# Charge and fit between a nanobody and a VRR-NUC domain

The target, a VRR-NUC domain-containing protein from an unclassified Campylobacter: MMNLKYRLPTEAEEQLAFISWLRLKNIPFNHTANERKTSVYQGRFLKRMGVARGFPDLTIFLPKKVLYVELKRKTGAKITDEQKKWVTLLDELEYAKAKICYGADEAIKFIQENI

The starting nanobody: QVQLVESGGGLVQAGGSLRLSCAVSGRADSVDVVGWFRQAPGKEREFVAGINFVEDRTYVADSAKGRFTISRDNAKNSVYLQMDSLKPEDTALYYCAAKNVPARRTIYRPDRYDYWGQGTQVTVSS

In silico complex, binder last:
């Protein structure tokens, strides 16, 4: 009984919550489809077509800046080297910010601070 | 997810020294950059010093070069600002702030930091 109250959302559940909030606020976004589990041959094709491992999950388009969000669940998440490299690069762009956010609440706060 | 607590502020005579501490807790292992900022009354928050843990590189504002040194103690999850040769114009509320990604150009920009402490007052009397 107590465990159900304290069960932590998955990363996908956090992402759905964040996306629902973005839609409620009419904020334009895109979910970048990163590499998924696939055969070795399909994986090579996607890399040749320019799919970048570790690119942030969500791109949010505000009138004068672009926000990139790498969304993670609150606990037990690890950040890959590729993910960190992309967030670091994107956060250095003049009219962009990027952040690794743990949970939808942190991602929503990040957006709100930049509206 | 990251909490920052500053300590070590106080009143000191010009020419004196203080050592500020920034204790990092919560997801401290996710922090890649700690910066020190200060704000005097009526002024904007300005960069003082920063440390990038990934590059093992420190940054110090021109106004503080030669006088202030930033360092860290990984065992204590703490970052220190050693302030020597203090001047009355160093009087300000000093904040530590953190980012969970490395920074080079954005290390100087307060709007690029994700977590902030509450500040510790430094007052330098003449």
């Amino acid at each position: 009984m107590m465990n159900l109250k304290y069960r932590l959302p998955t990363e996908a559940e956090e992402q759905l919550a964040f996306i629902s909030w973005l839609r409620l606020k009419n904020i334009p976004f895109n979910h970048t489809a990163n590499e998924r589990k696939t055969s070795v041959y399909q994986g090579r094709f996607l890399k040749r077509m320019g799919v970048a491992r570790g690119f942030p999950d969500l791109t949010i388009f505000l009138p004068k800046k672009v926000l990139y969000v790498e969304l993670k669940r609150k606990t037990g998440a690890k950040i890959t080297d590729e993910q960190k490299k992309w967030v670091t690069l994107l956060d250095e762009l003049e009219y962009a910010k990027a952040k690794i956010c743990y949970g939808a609440d942190e991602a929503i706060k990040f957006i709100q601070e930049n509206i | 997810q990251v909490q920052l607590v500053e300590s070590g502020g106080g009143l000191v005579q010009a020419g004196g020294s203080l050592r500020l501490s920034c204790a990092v807790s919560g997801r401290a292992d996710s922090v890649d950059v700690v910066g020190w900022f200060r704000q005097a009354p009526g002024k904007e928050r300005e960069f003082v010093a920063g440390i990038n843990f990934v590059e093992d590189r420190t940054y110090v504002a021109d106004s503080a070069k030669g006088r202030f040194t930033i360092s860290r103690d990984n065992a204590k999850n703490s970052v220190y600002l050693q302030m020597d040769s203090l001047k009355p114009e160093d009087t300000a509320l000093y904040y530590c702030a953190a980012k969970n990604v490395p920074a080079r150009r954005t290390i100087y920009r307060p709007d690029r930091y994700d977590y902030w402490g509450q500040g510790t007052q430094v007052t330098v009397s003449s």

The site joins a target helix carrying K84, V87, T88, D91 and E92 to a strand running through K97, K99, I100 and Y102, with E106 on another helix. The nanobody engages it mainly through CDR3, assisted by CDR1. Both chains are numbered sequentially, without an antibody numbering scheme. Every structure and effect described here is computed, and none rests on a binding measurement.

## CDR1 and CDR3 along the helix and strand

The first mutant is D32F+D111V. The nanobody's D32, in CDR1, forms a salt bridge with target K84, while D111, in CDR3, makes a backbone hydrogen bond to target K97. Predicted affinity decreases, and the starting design remains the running best. No reliable pose emerges; removing two acids near lysines may be the cause.

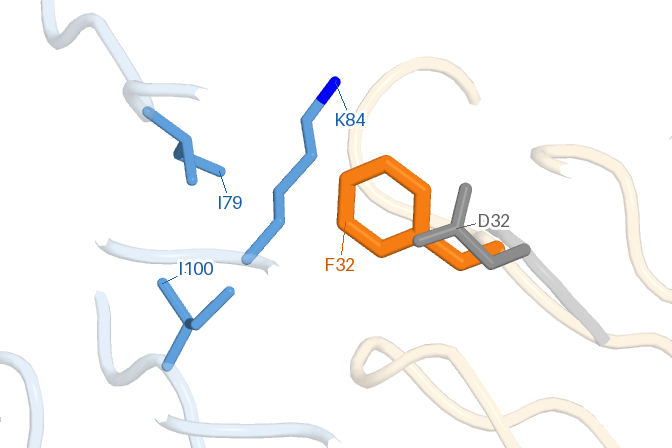
D32F near target I79, K84 and I100, with the old side chain gray, the new one orange and target residues blue. Throughout, dashed lines are the polar contacts of just the one model drawn; the discussion ignores those that don't recur across predictions.

D32Y changes only the aspartate paired with target K84. Predicted affinity is lower, with the binding mode uncertain. A neutral, bulky ring presumably cannot stand in for the carboxylate.

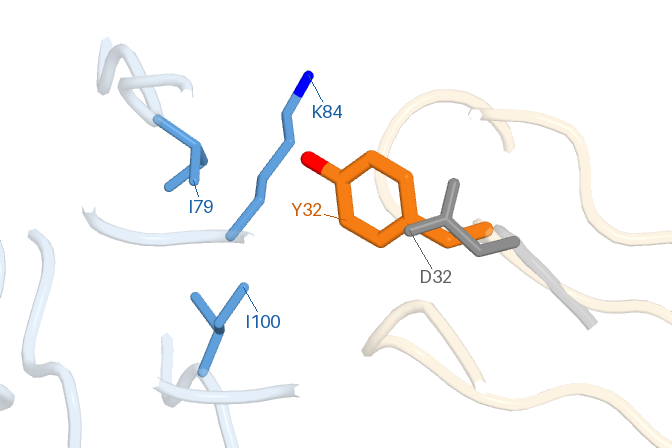
D32Y beside target I79, K84 and I100.

D32S+D114I replaces that same aspartate and a CDR3 aspartate that lies against target K99 and forms a salt bridge with it. Predicted affinity decreases sharply. The complex is not modelled with confidence, plausibly because two ion pairs go at once, though their shares cannot be separated.

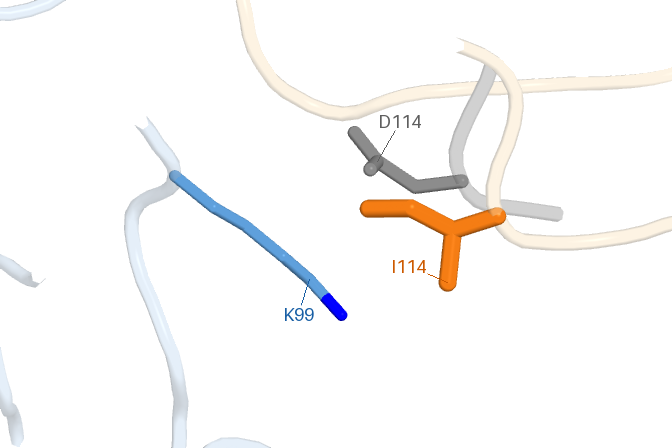
D114I with target K99.

V101N alters the CDR3 valine resting on target V87. The mutant has lower predicted affinity and no dependable pose. A polar amide probably suits this nonpolar contact poorly.

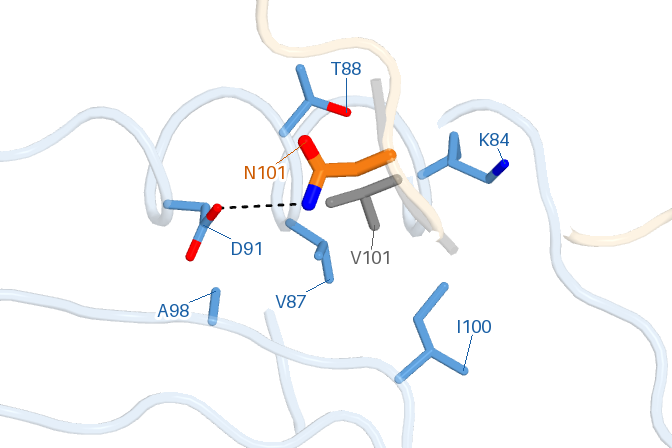
V101N among target K84, V87, T88, D91, A98 and I100.

In S30D+R104V, the CDR1 serine only grazes target Y102, and the CDR3 arginine hydrogen-bonds to target E92 through its backbone. Predicted affinity decreases, and the placement is unresolved. Valine could keep a backbone bond, so the contacts do not explain the result.

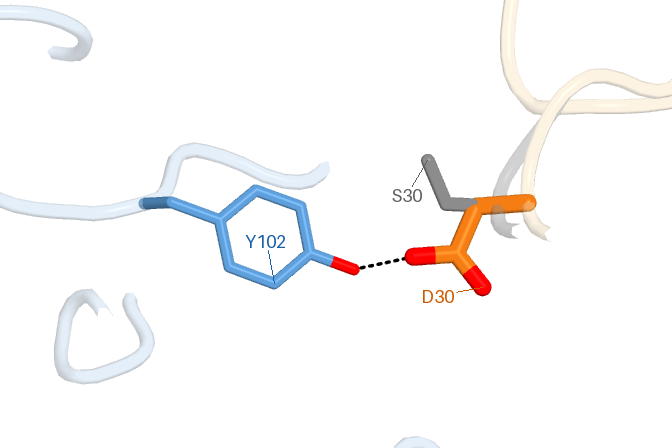
S30D next to target Y102.

N100F+R105Y puts two rings into CDR3. N100 hydrogen-bonds to the backbone of target I100, and R105 holds target E92 through hydrogen bonds and a salt bridge. Predicted affinity is far lower. No convincing complex results, and either the lost polar contacts or the added bulk could be responsible.

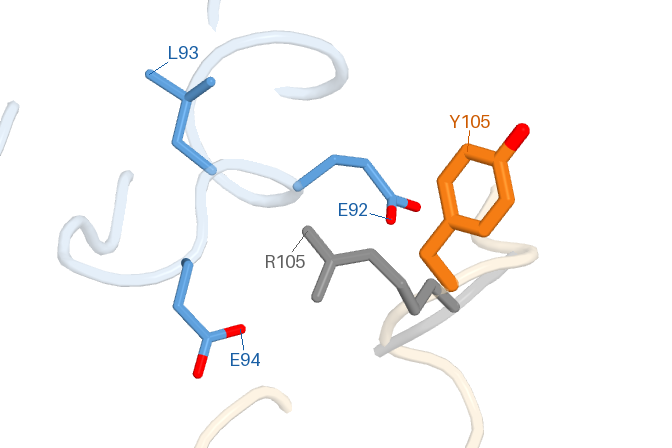
R105Y with target E92, L93 and E94.

## CDR3 around target K99 and E106

N100R exchanges the asparagine bonded to the target's I100 backbone for a long, basic side chain. Predicted affinity decreases. The pose is uncertain, but repulsion from nearby target K99 is a reasonable explanation.

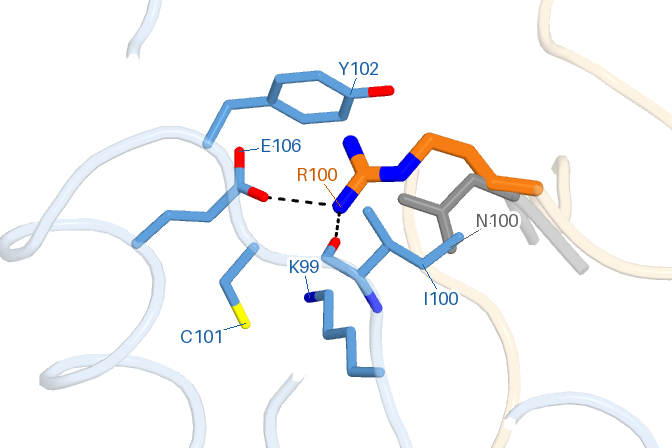
N100R near target K99, I100, C101, Y102 and E106.

Y115W enlarges the CDR3 tyrosine that hydrogen-bonds to target E106. Here predicted affinity is lower, without a trustworthy pose. Tryptophan lacks the hydroxyl and may also be too large.

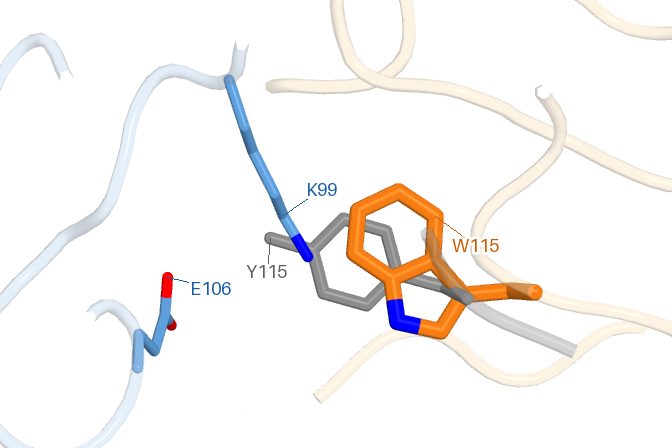
Y115W with target K99 and E106.

N100E places an acid where the asparagine bonds to the backbone of target I100. Predicted affinity increases, making this mutant the running best. E100 forms a salt bridge with target K99, which apparently outweighs its proximity to the like-charged target E106. The nanobody's R27 gives up a hydrogen bond to the target's K74 backbone and pairs with E106, although this brings it near target K99. Its Y115 loses the bond to E106.

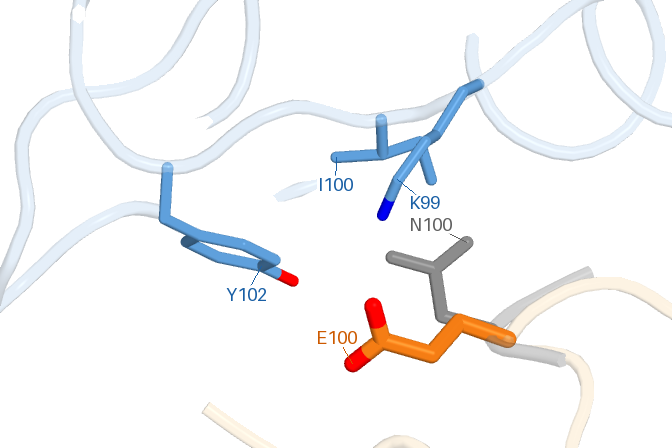
N100E beside target K99, I100 and Y102.

## CDR3 from the acidic helix face to the strand

A103S adds a hydroxyl to a CDR3 alanine that just brushes target E92. Predicted affinity is essentially unchanged, and the mutation is not kept. S103 hydrogen-bonds to target D91 and lies against E92. However, the nanobody's T106 loses its hydrogen bond to E92 and its D111 loses a salt bridge with target K97, so gains and losses may cancel.

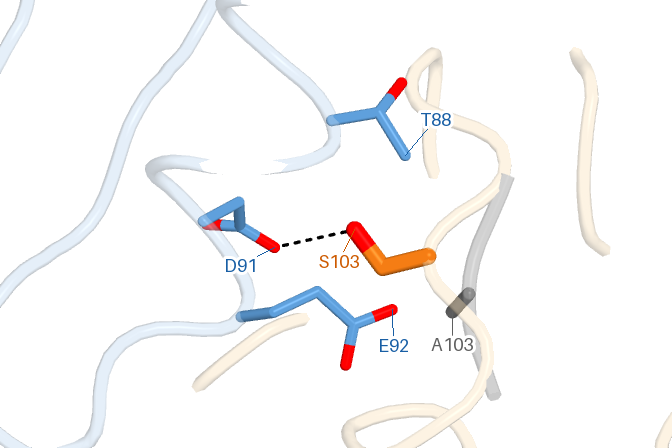
A103S with target T88, D91 and E92.

D111F+Y115I changes two partners of the target's lysines. In the running best, D111 has a backbone hydrogen bond and a salt bridge to K97, and Y115 hydrogen-bonds to K99. There is a large decrease in predicted affinity. No pose is well supported, perhaps because neither hydrophobic side chain offers a lysine a polar partner.

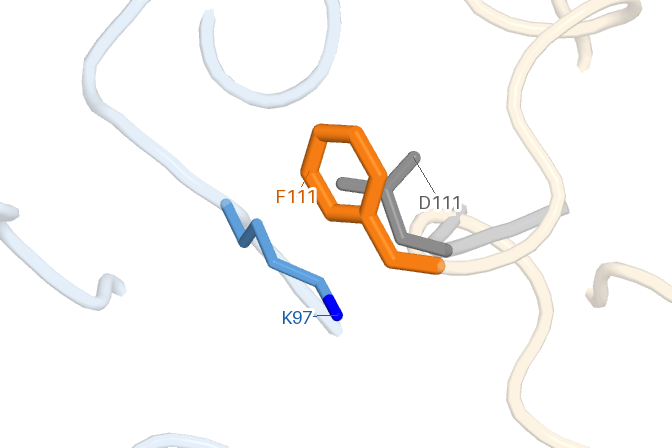
D111F next to target K97.

E100V replaces the glutamate that pairs with target K99 and sits near E106. Predicted affinity is lower. V100 makes only glancing contact with target K84, and the nanobody's R27 and R109 lose salt bridges with target E106 and E94. Together with the arginine result, this suggests that position 100 benefits from negative charge.

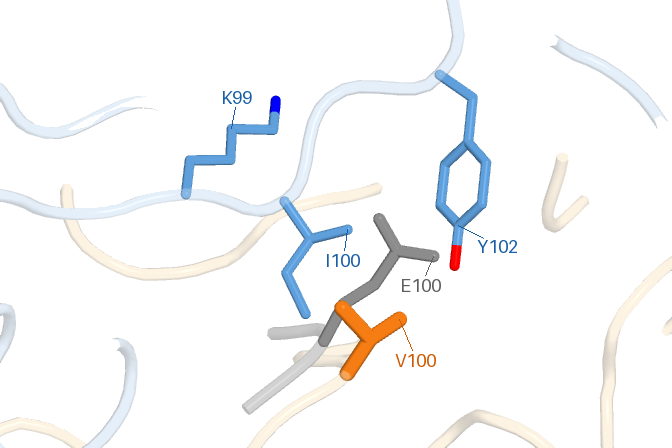
E100V near target K99, I100 and Y102.

V101D puts a carboxylate in place of the valine touching target V87. Predicted affinity decreases steeply, and the binding mode is undetermined. As with asparagine, a nonpolar contact is probably lost, now with the likely added cost of burying a charge near target D91.

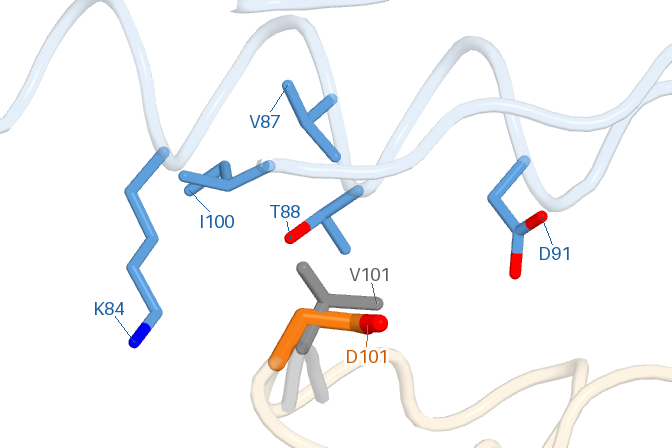
V101D among target K84, V87, T88, D91 and I100.

## CDR3 at the helix end and the adjoining loop

T106F+R112K changes two CDR3 residues. T106 touches and hydrogen-bonds to target E92. R112 bonds to the backbone of target D91, L93, E94 and A96, forms a salt bridge with D91 and leans on K97. Predicted affinity is higher, and both mutations enter the running best. F106 lies across E92 and E94, while K112 keeps the backbone bonds to D91, L93 and A96. The nanobody's V101 and A103 gain contact with the helix. Closer packing may compensate for several lost salt bridges, including those from its R105 to E92 and D111 to K97, but neither mutation can be credited alone.

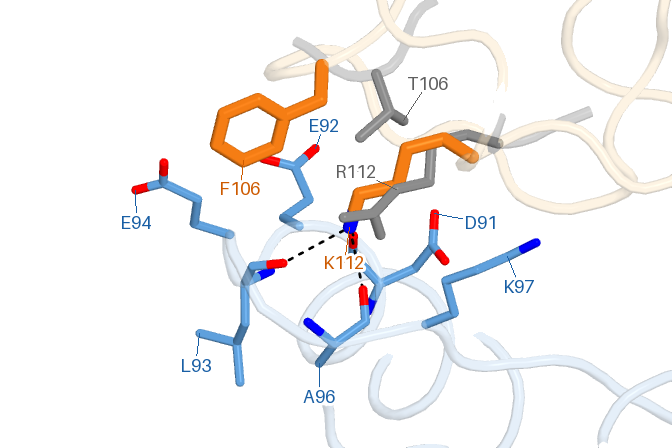
T106F+R112K with target D91, E92, L93, E94, A96 and K97.

Y115G strips away the tyrosine side chain, which now rests against target K99 and hydrogen-bonds to it. Predicted affinity decreases. Glycine keeps no lasting contact with the target, and its flexibility may also loosen the base of CDR3.

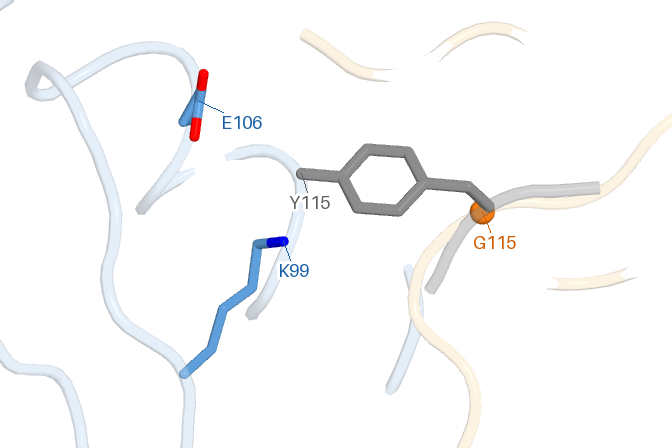
Y115G near target K99 and E106.

A103S returns in a setting where the alanine sits against both target D91 and E92. Predicted affinity increases, and the serine joins the running best. S103 preserves both contacts and adds a hydrogen bond to D91, while the nanobody's R105 loses some packing with E92. The two interactions lost in the earlier serine mutant are already absent, which may be why the hydroxyl now gives a net gain.

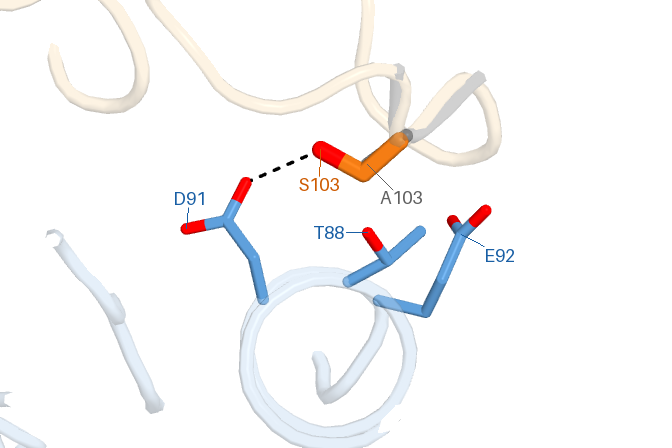
A103S beside target T88, D91 and E92.

S103P+F106K replaces the serine that bonds to target D91 and touches E92, along with the phenylalanine covering target E92, L93 and E94. Predicted affinity is much lower, and no credible pose is found. Proline removes the hydroxyl and constrains the loop, while lysine gives up the ring's broad surface despite its suitable charge; either could account for the result.

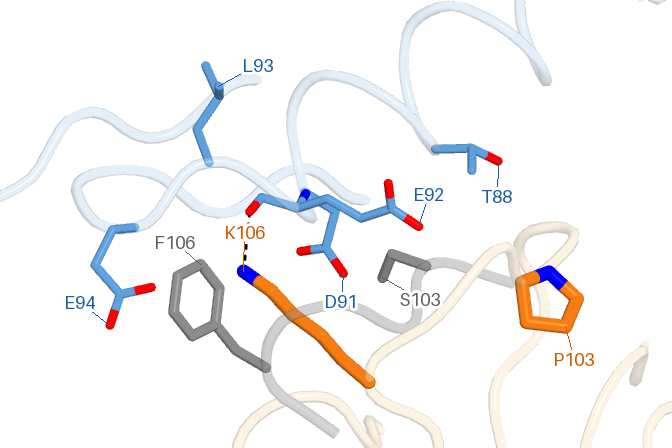
S103P+F106K with target T88, D91, E92, L93 and E94.

## The interface as a whole

The best design overall carries N100E+A103S+T106F+R112K. Its predicted affinity is far higher than that of the starting nanobody, and its interface is modelled with moderate confidence.

Its sequence: QVQLVESGGGLVQAGGSLRLSCAVSGRADSVDVVGWFRQAPGKEREFVAGINFVEDRTYVADSAKGRFTISRDNAKNSVYLQMDSLKPEDTALYYCAAKEVPSRRFIYRPDKYDYWGQGTQVTVSS

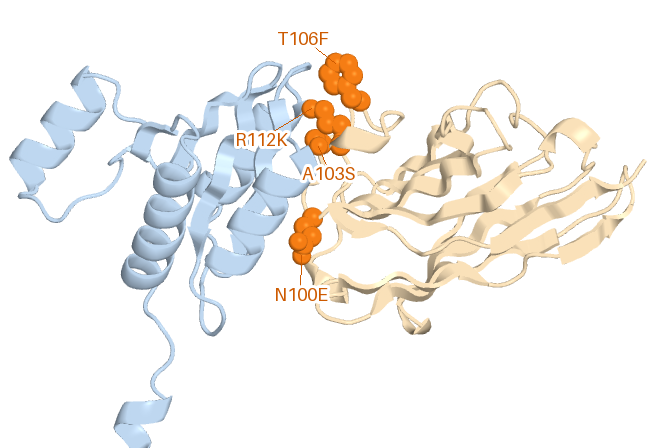
The final complex, with the target pale blue, the nanobody pale orange and side chains that differ from the start as orange spheres.

The predictions favor acids facing the target's lysines: nanobody D32 for K84, E100 for K99 and D114 for K97, with the evidence clearest at positions 32 and 100. Tyrosine at nanobody position 115 adds a hydrogen bond to target K99, and R27 pairs with target E106.

Along the helix, they favor a compact nonpolar residue at nanobody position 101, against target V87 and T88, beside P102. The nanobody's K99 pairs with target D91, and a small hydroxyl at position 103 helps there once F106 and K112 are present. Those two are supported only as a pair, the ring covering target residues 92 to 94 and the amine reaching backbone carbonyls.

The changes to avoid, on these predictions, are an aromatic ring at nanobody position 32, a basic or hydrophobic residue at 100, an amide or acid at 101, and tryptophan or glycine at 115. Replacing two polar partners of the target's charges with hydrophobic side chains at once is also disfavored.